The target is bL21, a protein of the large ribosomal subunit, from Wolbachia pipientis subsp. Culex pipiens. The site combines strands and loops and is rich in charged and amide side chains. The binder is an antibody Fv. Nothing here has been tested at the bench: the structures and the changes in binding are all computed predictions.

Target sequence: MFAVIETGGKQYLVKKGSIIKVERLQAEEKEEVEINKVICVSNNGLSCSSNAVVKAEVLEQCRDKKIIIFKKKRRKNYRRKNGHRQYITVLRINEISLQK

Starting Fv: VH: QVQLVQSGAEVKKPGASVKVSCKAFGYNLAYSSVHWVRQAPGQGLEWVGWIRSRYGTTNYAQKFQGRVTMTRDTSISTAYMELSRLRSDDTAVYYCARELPLANYFDIWGQGTMVTVSS VL: DIQMTQSPSSVSASVGDRVTIACRASESIYNLLNWYQQRPGKAPQLLIYAASFLDSGVPSRFSGSGSGTDFTLTINSLQPEDFATYYCQQMDKYPPTFGGGTKLEIK

A model of the two together, with the target as the first chain:
């Protein structure tokens, strides 16, 4: 069984056991969160009219992606790299629950 | 026992400000969002805005932009809503409500705070 | 803003009746539709989330259905404590918006 969920303006194709990196959540590591925005499910074919919820566990609260910022000074061709990490939450999908 | 307890009723004159408090018991305020919803007498529910308690980031309904300020103090587990330049049509019960991460529903509501604006 | 249209605005019914309340969104909100019950003089309480999932402790005589734009709340075998006002709410897009409410009155 697969589901398409949405969080942080992004969609994720998931099944039980999937590990995804999402925009930072206000949650503790090892806490279970419930994702209620479920776009579609695939169980006996694709259905976007089935109601489902997805339970996930917070594995890690971290910085994952380094954003490199270039600054160019007007009087000379100078480049300066500044690393910014994006804050993310790593989730493991534990359960996809359908409602009849 | 998880609950939200709000400050008492207030009577204000037009042009004044009101600050309503919402104290959380039985859970860590920093791991939720607090929404504010109002209900004028005999009318339906209207969303005012929310605050992400951990970071203090806010989102206000357009009609309240410039008049509402939402804050929190996680050290005393309390969220606040301040509404300024009050008008008679701001007379309503103001509720705080909890949203857990990604829940997309309000699972716990405060008892409400009646704010009356009269000349 | 997503407009939520709730019907009927009021309904008069007897204990033991089945009641159905409709809620329509002006655009698709997927399954992100909640139902709240408000008894007179009380704060709203969550009944149903994600269109059809009952909150903990909610009696099984309550059920929700629908997805996309059209949703229903059904109460089977009304009890005296069910006479209240019911609100639907979308949480797909900000601002969250509520239906106008349905007042359920005893006949």
């Amino acid at each position: 069984m697969f589901a398409v969920i949405e969080t942080g303006g992004k969609q994720y194709l998931v099944k039980k056991g999937s590990i995804i990196k999402v925009e930072r959540l206000q949650a503790e590591e090892k806490e279970e969160v419930e994702i209620n925005k479920v776009i579609c499910v695939s169980n006996n074919g694709l259905s976007c009219s089935s109601n489902a919820v997805v339970k996930a566990e917070v594995l890690e609260q971290c910085r994952d992606k380094k954003i490199i910022i270039f600054k160019k000074k007007r009087r000379k061709n100078y480049r300066r790299k500044n690393g910014h990490r994006q804050y993310i939450t790593v989730l493991r999908i534990n359960e996809i629950s359908l409602q009849k | 026992q998880v609950q939200l307890v709000q400050s008492g009723a207030e009577v204000k004159k037009p042009g004044a400000s009101v600050k309503v408090s919402c104290k959380a018991f039985g859970y860590n305020l920093a791991y939720s969002s607090v929404h504010w919803v109002r209900q004028a007498p005999g009318q339906g529910l209207e969303w005012v805005g929310w605050i992400r308690s951990r970071y203090g980031t806010t989102n206000y309904a357009q009609k309240f932009q410039g008049r509402v300020t939402m804050t929190r103090d996680t050290s005393i587990s309390t969220a606040y809503m301040e509404l300024s330049r009050l008008r008679s049509d701001d007379t309503a019960v103001y509720y705080c409500a909890r949203e857990l991460p990604l829940a997309n529903y309000f699972d716990i509501w405060g008892q409400g705070t009646m704010v009356t604006v009269s000349s | 803003d997503i407009q939520m249209t709730q019907s009927p605005s009021s309904v008069s019914a007897s204990v033991g009746d089945r009641v159905t309340i409709a809620c329509r969104a002006s655009e698709s909100i997927y399954n992100l539709l909640n139902w709240y019950q408000q008894r007179p003089g009380k704060a709203p309480q969550l009944l149903i989330y994600a269109a059809s999932f009952l909150d903990s402790g909610v009696p099984s005589r309550f059920s929700g259905s629908g997805s996309g734009t059209d949703f229903t709340l059904t109460i089977n075998s009304l009890q005296p404590e069910d006479f209240a006002t019911y609100y639907c709410q979308q949480m797909d897009k900000y601002p969250p918006t509520f239906g106008g409410g349905t007042k359920l009155e005893i006949k």

HC and LC mark the antibody's heavy and light chains, and residues with neither label belong to the target. Numbering runs sequentially along each chain.

The first candidate, HC Arg52Asn in CDR-H2, outperforms the start by a wide margin in silico. The arginine hydrogen-bonds to the Arg24 backbone and rests against Gln26, while asparagine keeps only the Gln26 contact. Nearby, HC Arg54 gains hydrogen bonds to the backbone of Gln26 and Ala27, though the loop's own backbone bonds to Gln26 go. The shorter side chain may let the loop settle more favorably. This becomes the current lead.

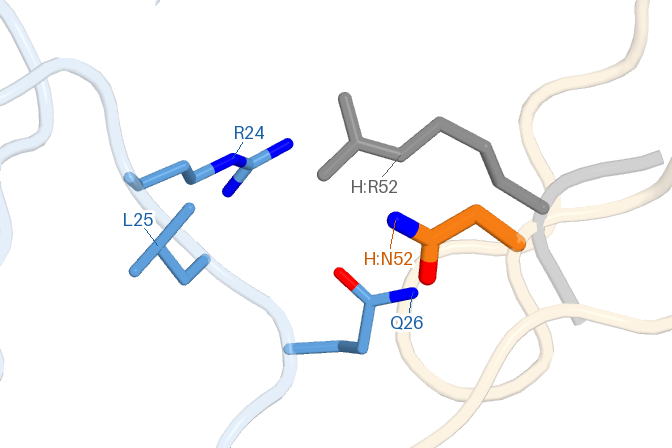
HC Arg52Asn beside Arg24, Leu25 and Gln26, with the old side chain gray, the new one orange and target residues blue. The close-ups each come from a single predicted structure, whose polar contacts are dashed; the text follows the consensus of the predictions, so the two can differ.

HC Asn104Tyr/LC Ala50Val is expected to be a stronger binder than the current lead. In CDR-H3, tyrosine lies against Lys37, where asparagine has no steady partner. In CDR-L2, valine turns alanine's glancing contacts into packing against Asn36 and a hydrogen bond from its backbone to Asn51. The added packing plausibly outweighs losses such as the HC Tyr105 bond to Glu34, though neither substitution is tested alone. Both are kept.

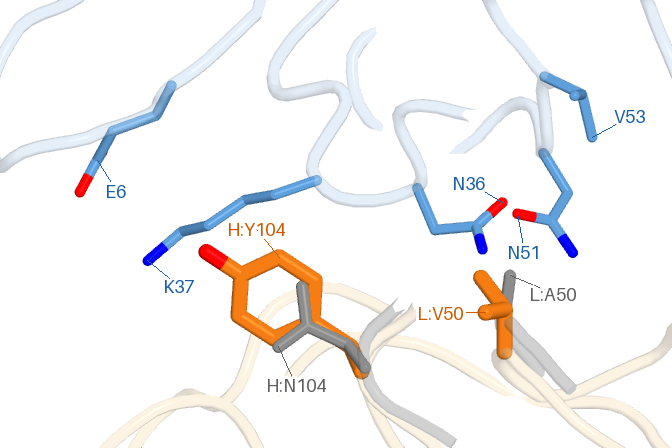
HC Asn104Tyr/LC Ala50Val with Asn36, Lys37, Asn51 and Val53.

With HC Pro101Tyr/LC Ala51Gly, the design underperforms badly in silico. The CDR-H3 proline sits against Gln26 and Ala27, and the CDR-L2 alanine only grazes Asn51. The variant cannot be placed reliably on the target, so there are no new contacts to interpret. Losing a rigid proline and adding a flexible glycine could disturb both loops.

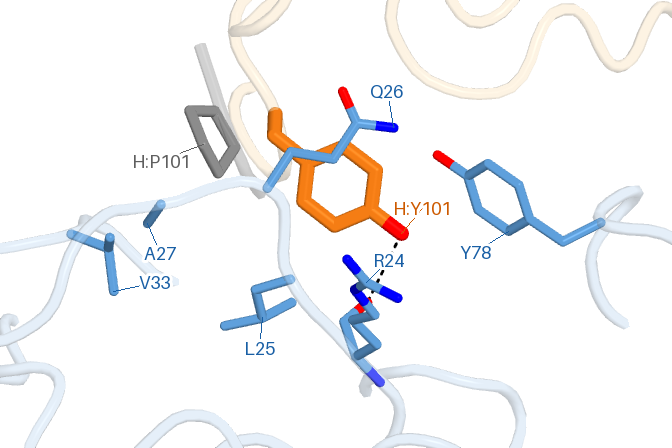
HC Pro101Tyr near Leu25, Gln26, Ala27 and Val33.

HC Tyr55Trp, in CDR-H2, is expected to weaken binding. Tyrosine lies across Arg24 and Gln26 and hydrogen-bonds to the Leu25 backbone. Tryptophan extends the packing to Leu25 but gives up that bond. Hydrogen bonds also appear elsewhere, so the contacts do not clearly explain the drop. Tyrosine stays.

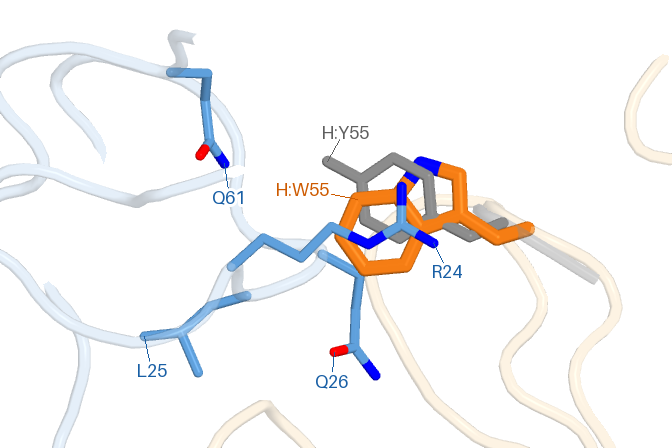
HC Tyr55Trp with Arg24, Leu25, Gln26 and Gln61.

The candidate HC Thr57Asp/HC Tyr105Asn outperforms the current lead in silico. The CDR-H2 threonine has no lasting target contact, whereas aspartate forms a salt bridge with Arg24. In CDR-H3, tyrosine merely brushes Glu34 and Asn36, and asparagine brushes Asn36, while framework residue LC Tyr49 gains contacts with both. The new charge pair is an appealing explanation, but either substitution could contribute. Both carry forward.

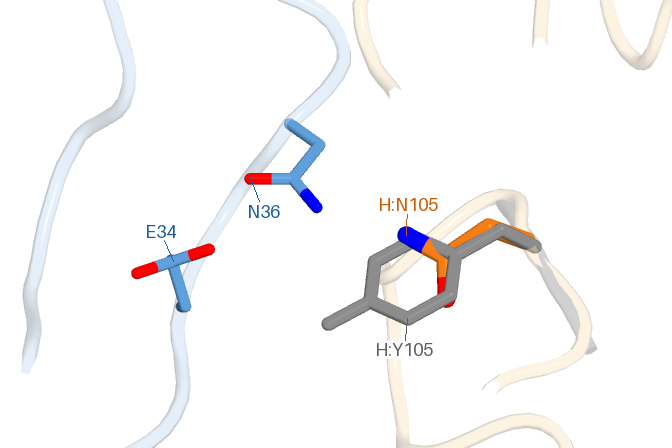
HC Tyr105Asn beside Glu34 and Asn36.

A weaker binder is expected from HC Tyr31Arg/LC Val50Ala. In CDR-H1, arginine preserves the tyrosine's contact with Glu28 and adds a salt bridge to Glu31. Going back to alanine, however, gives up the valine's packing on Asn36 and its backbone bond to Asn51. That loss may outweigh the salt bridge, or the aromatic ring may be missed too.

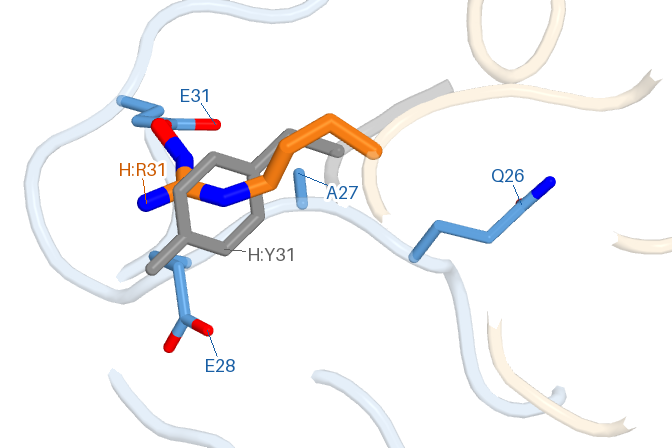
HC Tyr31Arg with Gln26, Ala27, Glu28 and Glu31.

HC Arg54Tyr/LC Val50Ala underperforms in silico. The CDR-H2 arginine leans on Gln26, hydrogen-bonds to the Ala27 backbone and pairs with Glu29, a good use of a long cation beside an acidic loop. Tyrosine retains only the Gln26 packing, and alanine again loosens the hold on Asn36 and Asn51. Either loss could account for the result.

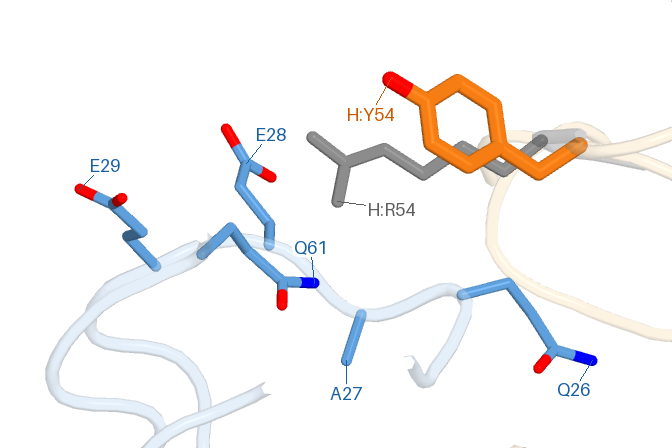
HC Arg54Tyr alongside Gln26, Ala27, Glu28 and Glu29.

For HC Tyr31Glu/LC Tyr30Arg, the expectation is weaker binding. Glutamate still touches Glu28 but brings negative charge close to both Glu28 and Glu31. In CDR-L1, arginine trades the tyrosine's packing against Lys37 and Ile39 for a salt bridge to Glu6, and sits near the positive Lys37. Repulsion is plausible at both positions.

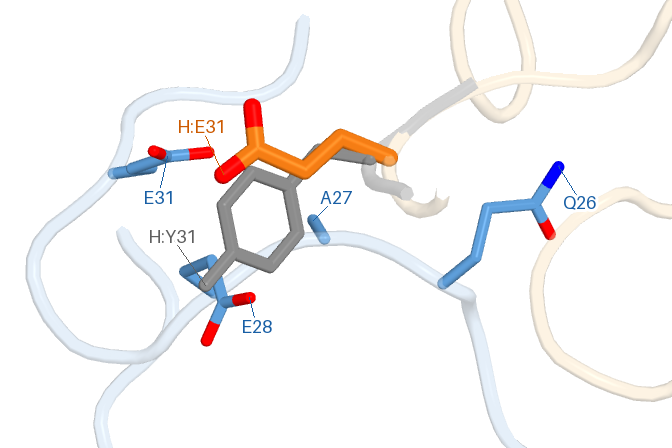
HC Tyr31Glu near Gln26, Ala27, Glu28 and Glu31.

On its own, HC Asp57Ile underperforms the current lead in silico. The salt bridge to Arg24 disappears, isoleucine finds no steady partner, and HC Asn52 and HC Arg54 also lose contacts. Because this substitution is isolated, it supports the idea that the aspartate contributes to the earlier gain.

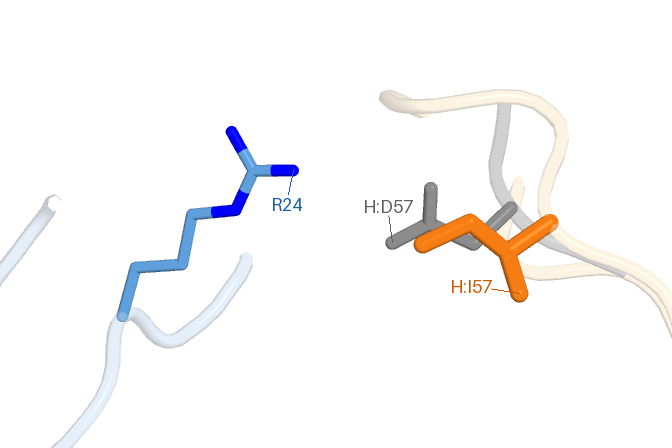
HC Asp57Ile and target Arg24.

HC Ser32Leu/LC Leu32Asp is expected to be a much weaker binder. The CDR-H1 serine hardly reaches Gln26, while leucine bonds to it through its backbone. In CDR-L1, aspartate lies against Lys37 as the original leucine does, without forming a salt bridge. These contacts do not account for so large a drop, though partly burying an unpaired carboxylate could be costly.

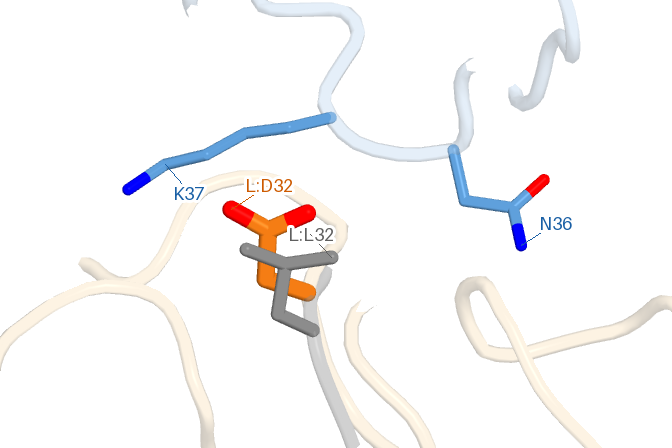
LC Leu32Asp beside Asn36 and Lys37.

In silico, HC Tyr55Glu/LC Val50Asn underperforms by a large margin. Glutamate forms a salt bridge to Arg24 but loses the ring's packing across Arg24 and Gln26. Asparagine adds hydrogen bonds to Asn51 and the Ala52 backbone, and packs against Val53 instead of Asn36. Polar groups must shed water to make such bonds, so they may not repay the packing they replace.

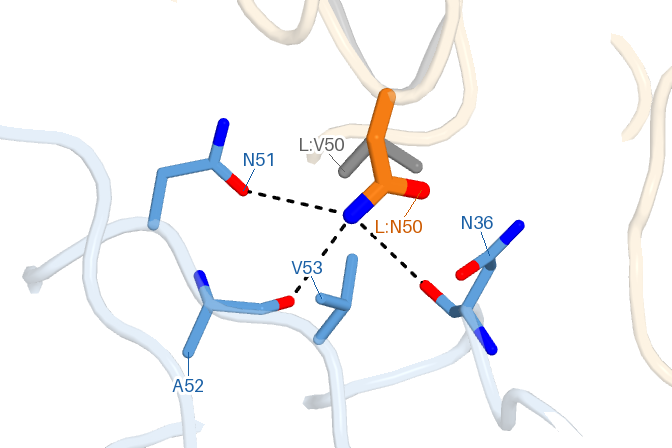
LC Val50Asn with Asn36, Asn51, Ala52 and Val53.

Much weaker binding is expected for LC Val50Tyr/LC Phe53Asn, both in CDR-L2. In the current lead, the valine fits against Asn36 and the phenylalanine covers Asn51, Ala52, Val53 and Gln99. No trustworthy bound arrangement emerges for this candidate. Crowding by tyrosine and loss of the phenylalanine's broad nonpolar face are possible causes.

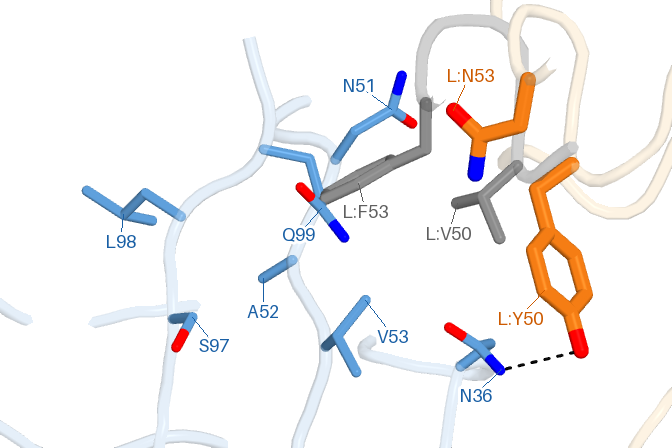
LC Val50Tyr/LC Phe53Asn near Asn36, Asn51, Ala52, Val53 and Gln99.

HC Tyr31Phe/LC Tyr30Arg runs about level with the current lead in silico. Phenylalanine keeps the Glu28 packing and adds Ala27, while arginine again leaves Ile39 and pairs with Glu6 near Lys37. This candidate differs from HC Tyr31Glu/LC Tyr30Arg only at HC position 31, so the predictions prefer a ring to an acid there. Neither substitution is adopted.

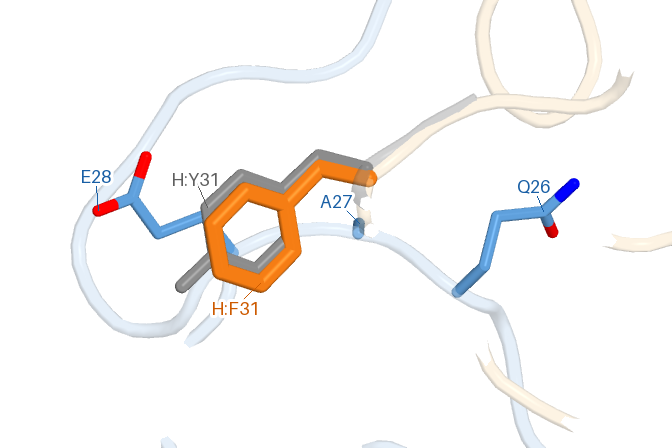
HC Tyr31Phe beside Gln26, Ala27 and Glu28.

The single substitution HC Tyr55Arg gives what is expected to be a weaker binder. Tyrosine's packing on Arg24 and Gln26 shrinks to a faint touch on Gln26, and HC Ser33 and HC Arg54 lose hydrogen bonds. A flexible cation seems a poor replacement for a flat ring next to Arg24, although the tryptophan result shows that not every ring will do.

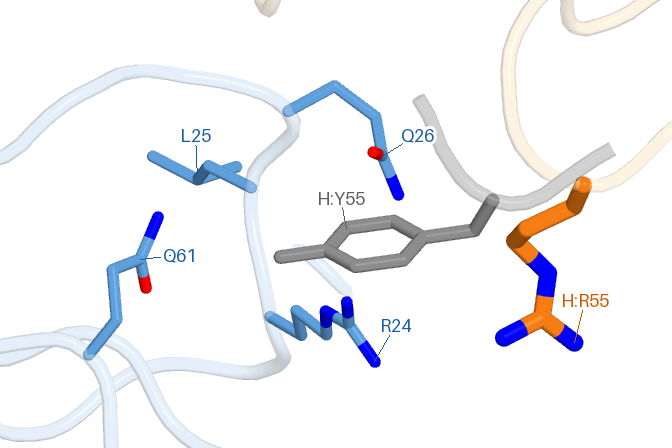
HC Tyr55Arg with Arg24, Leu25, Gln26 and Gln61.

HC Ala30Ile/HC Arg54Phe underperforms the current lead in silico. In CDR-H1, isoleucine only skims Gln26, just as alanine does. Phenylalanine keeps the arginine's Gln26 packing but cannot reproduce its bonds to Ala27 and Glu29. This echoes HC Arg54Tyr and suggests that those polar contacts matter, though both aromatics arrive with a second substitution.

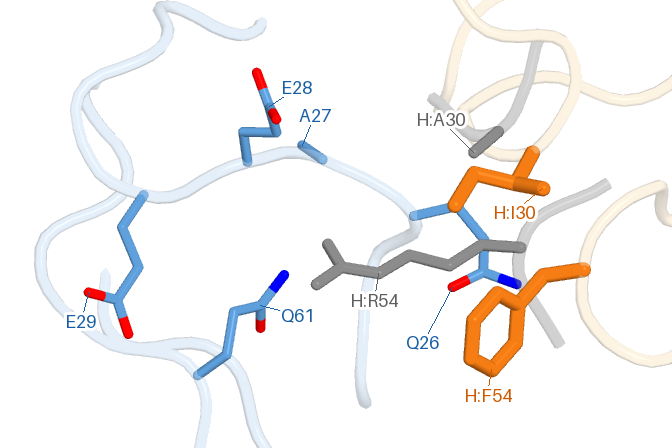
HC Ala30Ile/HC Arg54Phe near Gln26, Ala27, Glu28 and Glu29.

The pair HC Tyr55Glu/LC Asp92Tyr is expected to bind far more weakly. Glutamate again swaps ring packing for a salt bridge to Arg24, which already has a partner in HC Asp57. In CDR-L3, tyrosine replaces the aspartate's salt bridge to Lys37 with packing and a bond from its backbone. Both candidates carrying HC Glu55 fall steeply, which casts suspicion on it without isolating it.

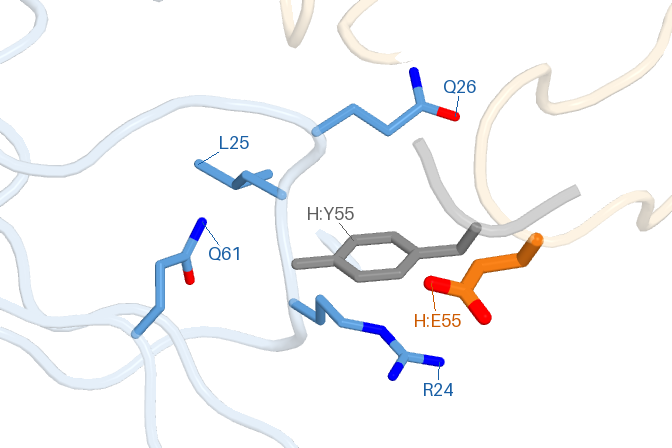
HC Tyr55Glu alongside Arg24, Leu25, Gln26 and Gln61.

The best design overall is HC Arg52Asn/HC Thr57Asp/HC Asn104Tyr/HC Tyr105Asn/LC Ala50Val. It far outperforms the start in silico, and its interface is predicted with confidence.

Final Fv: VH: QVQLVQSGAEVKKPGASVKVSCKAFGYNLAYSSVHWVRQAPGQGLEWVGWINSRYGDTNYAQKFQGRVTMTRDTSISTAYMELSRLRSDDTAVYYCARELPLAYNFDIWGQGTMVTVSS VL: DIQMTQSPSSVSASVGDRVTIACRASESIYNLLNWYQQRPGKAPQLLIYVASFLDSGVPSRFSGSGSGTDFTLTINSLQPEDFATYYCQQMDKYPPTFGGGTKLEIK

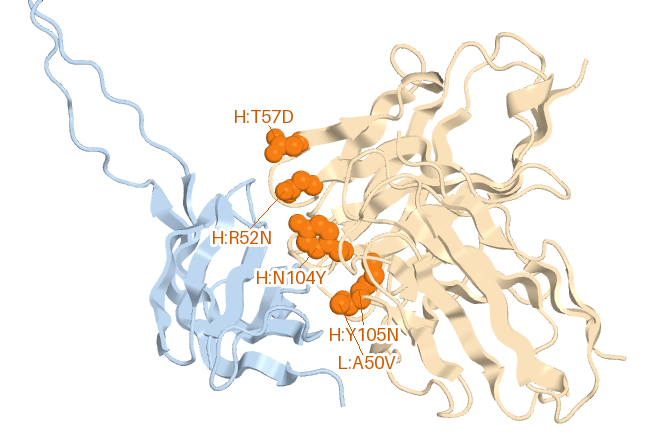
The whole final complex, with the target pale blue, the binder pale orange and side chains that differ from the start as orange spheres.

Along the target loop from Arg24 to Glu29, the predictions favor a heavy chain that surrounds Gln26 and complements the charges on either side. That means a compact asparagine rather than arginine at HC 52, tyrosine at HC 55 across Arg24 and Gln26, and aspartate at HC 57 facing Arg24. Paired substitutions also point to arginine at HC 54 for Ala27 and Glu29, an aromatic ring at HC 31 against Glu28, and proline at HC 101.

Around Asn36, Lys37 and Asn51, where all the evidence comes from pairs, the predictions favor close nonpolar packing: valine at LC 50, phenylalanine at LC 53, and HC Tyr104 and LC Leu32 against Lys37, with LC Asp92 meeting its charge. They argue against an acid at HC 31, against tryptophan or a charged residue at HC 55, and against giving up good packing just to add a salt bridge or hydrogen bond.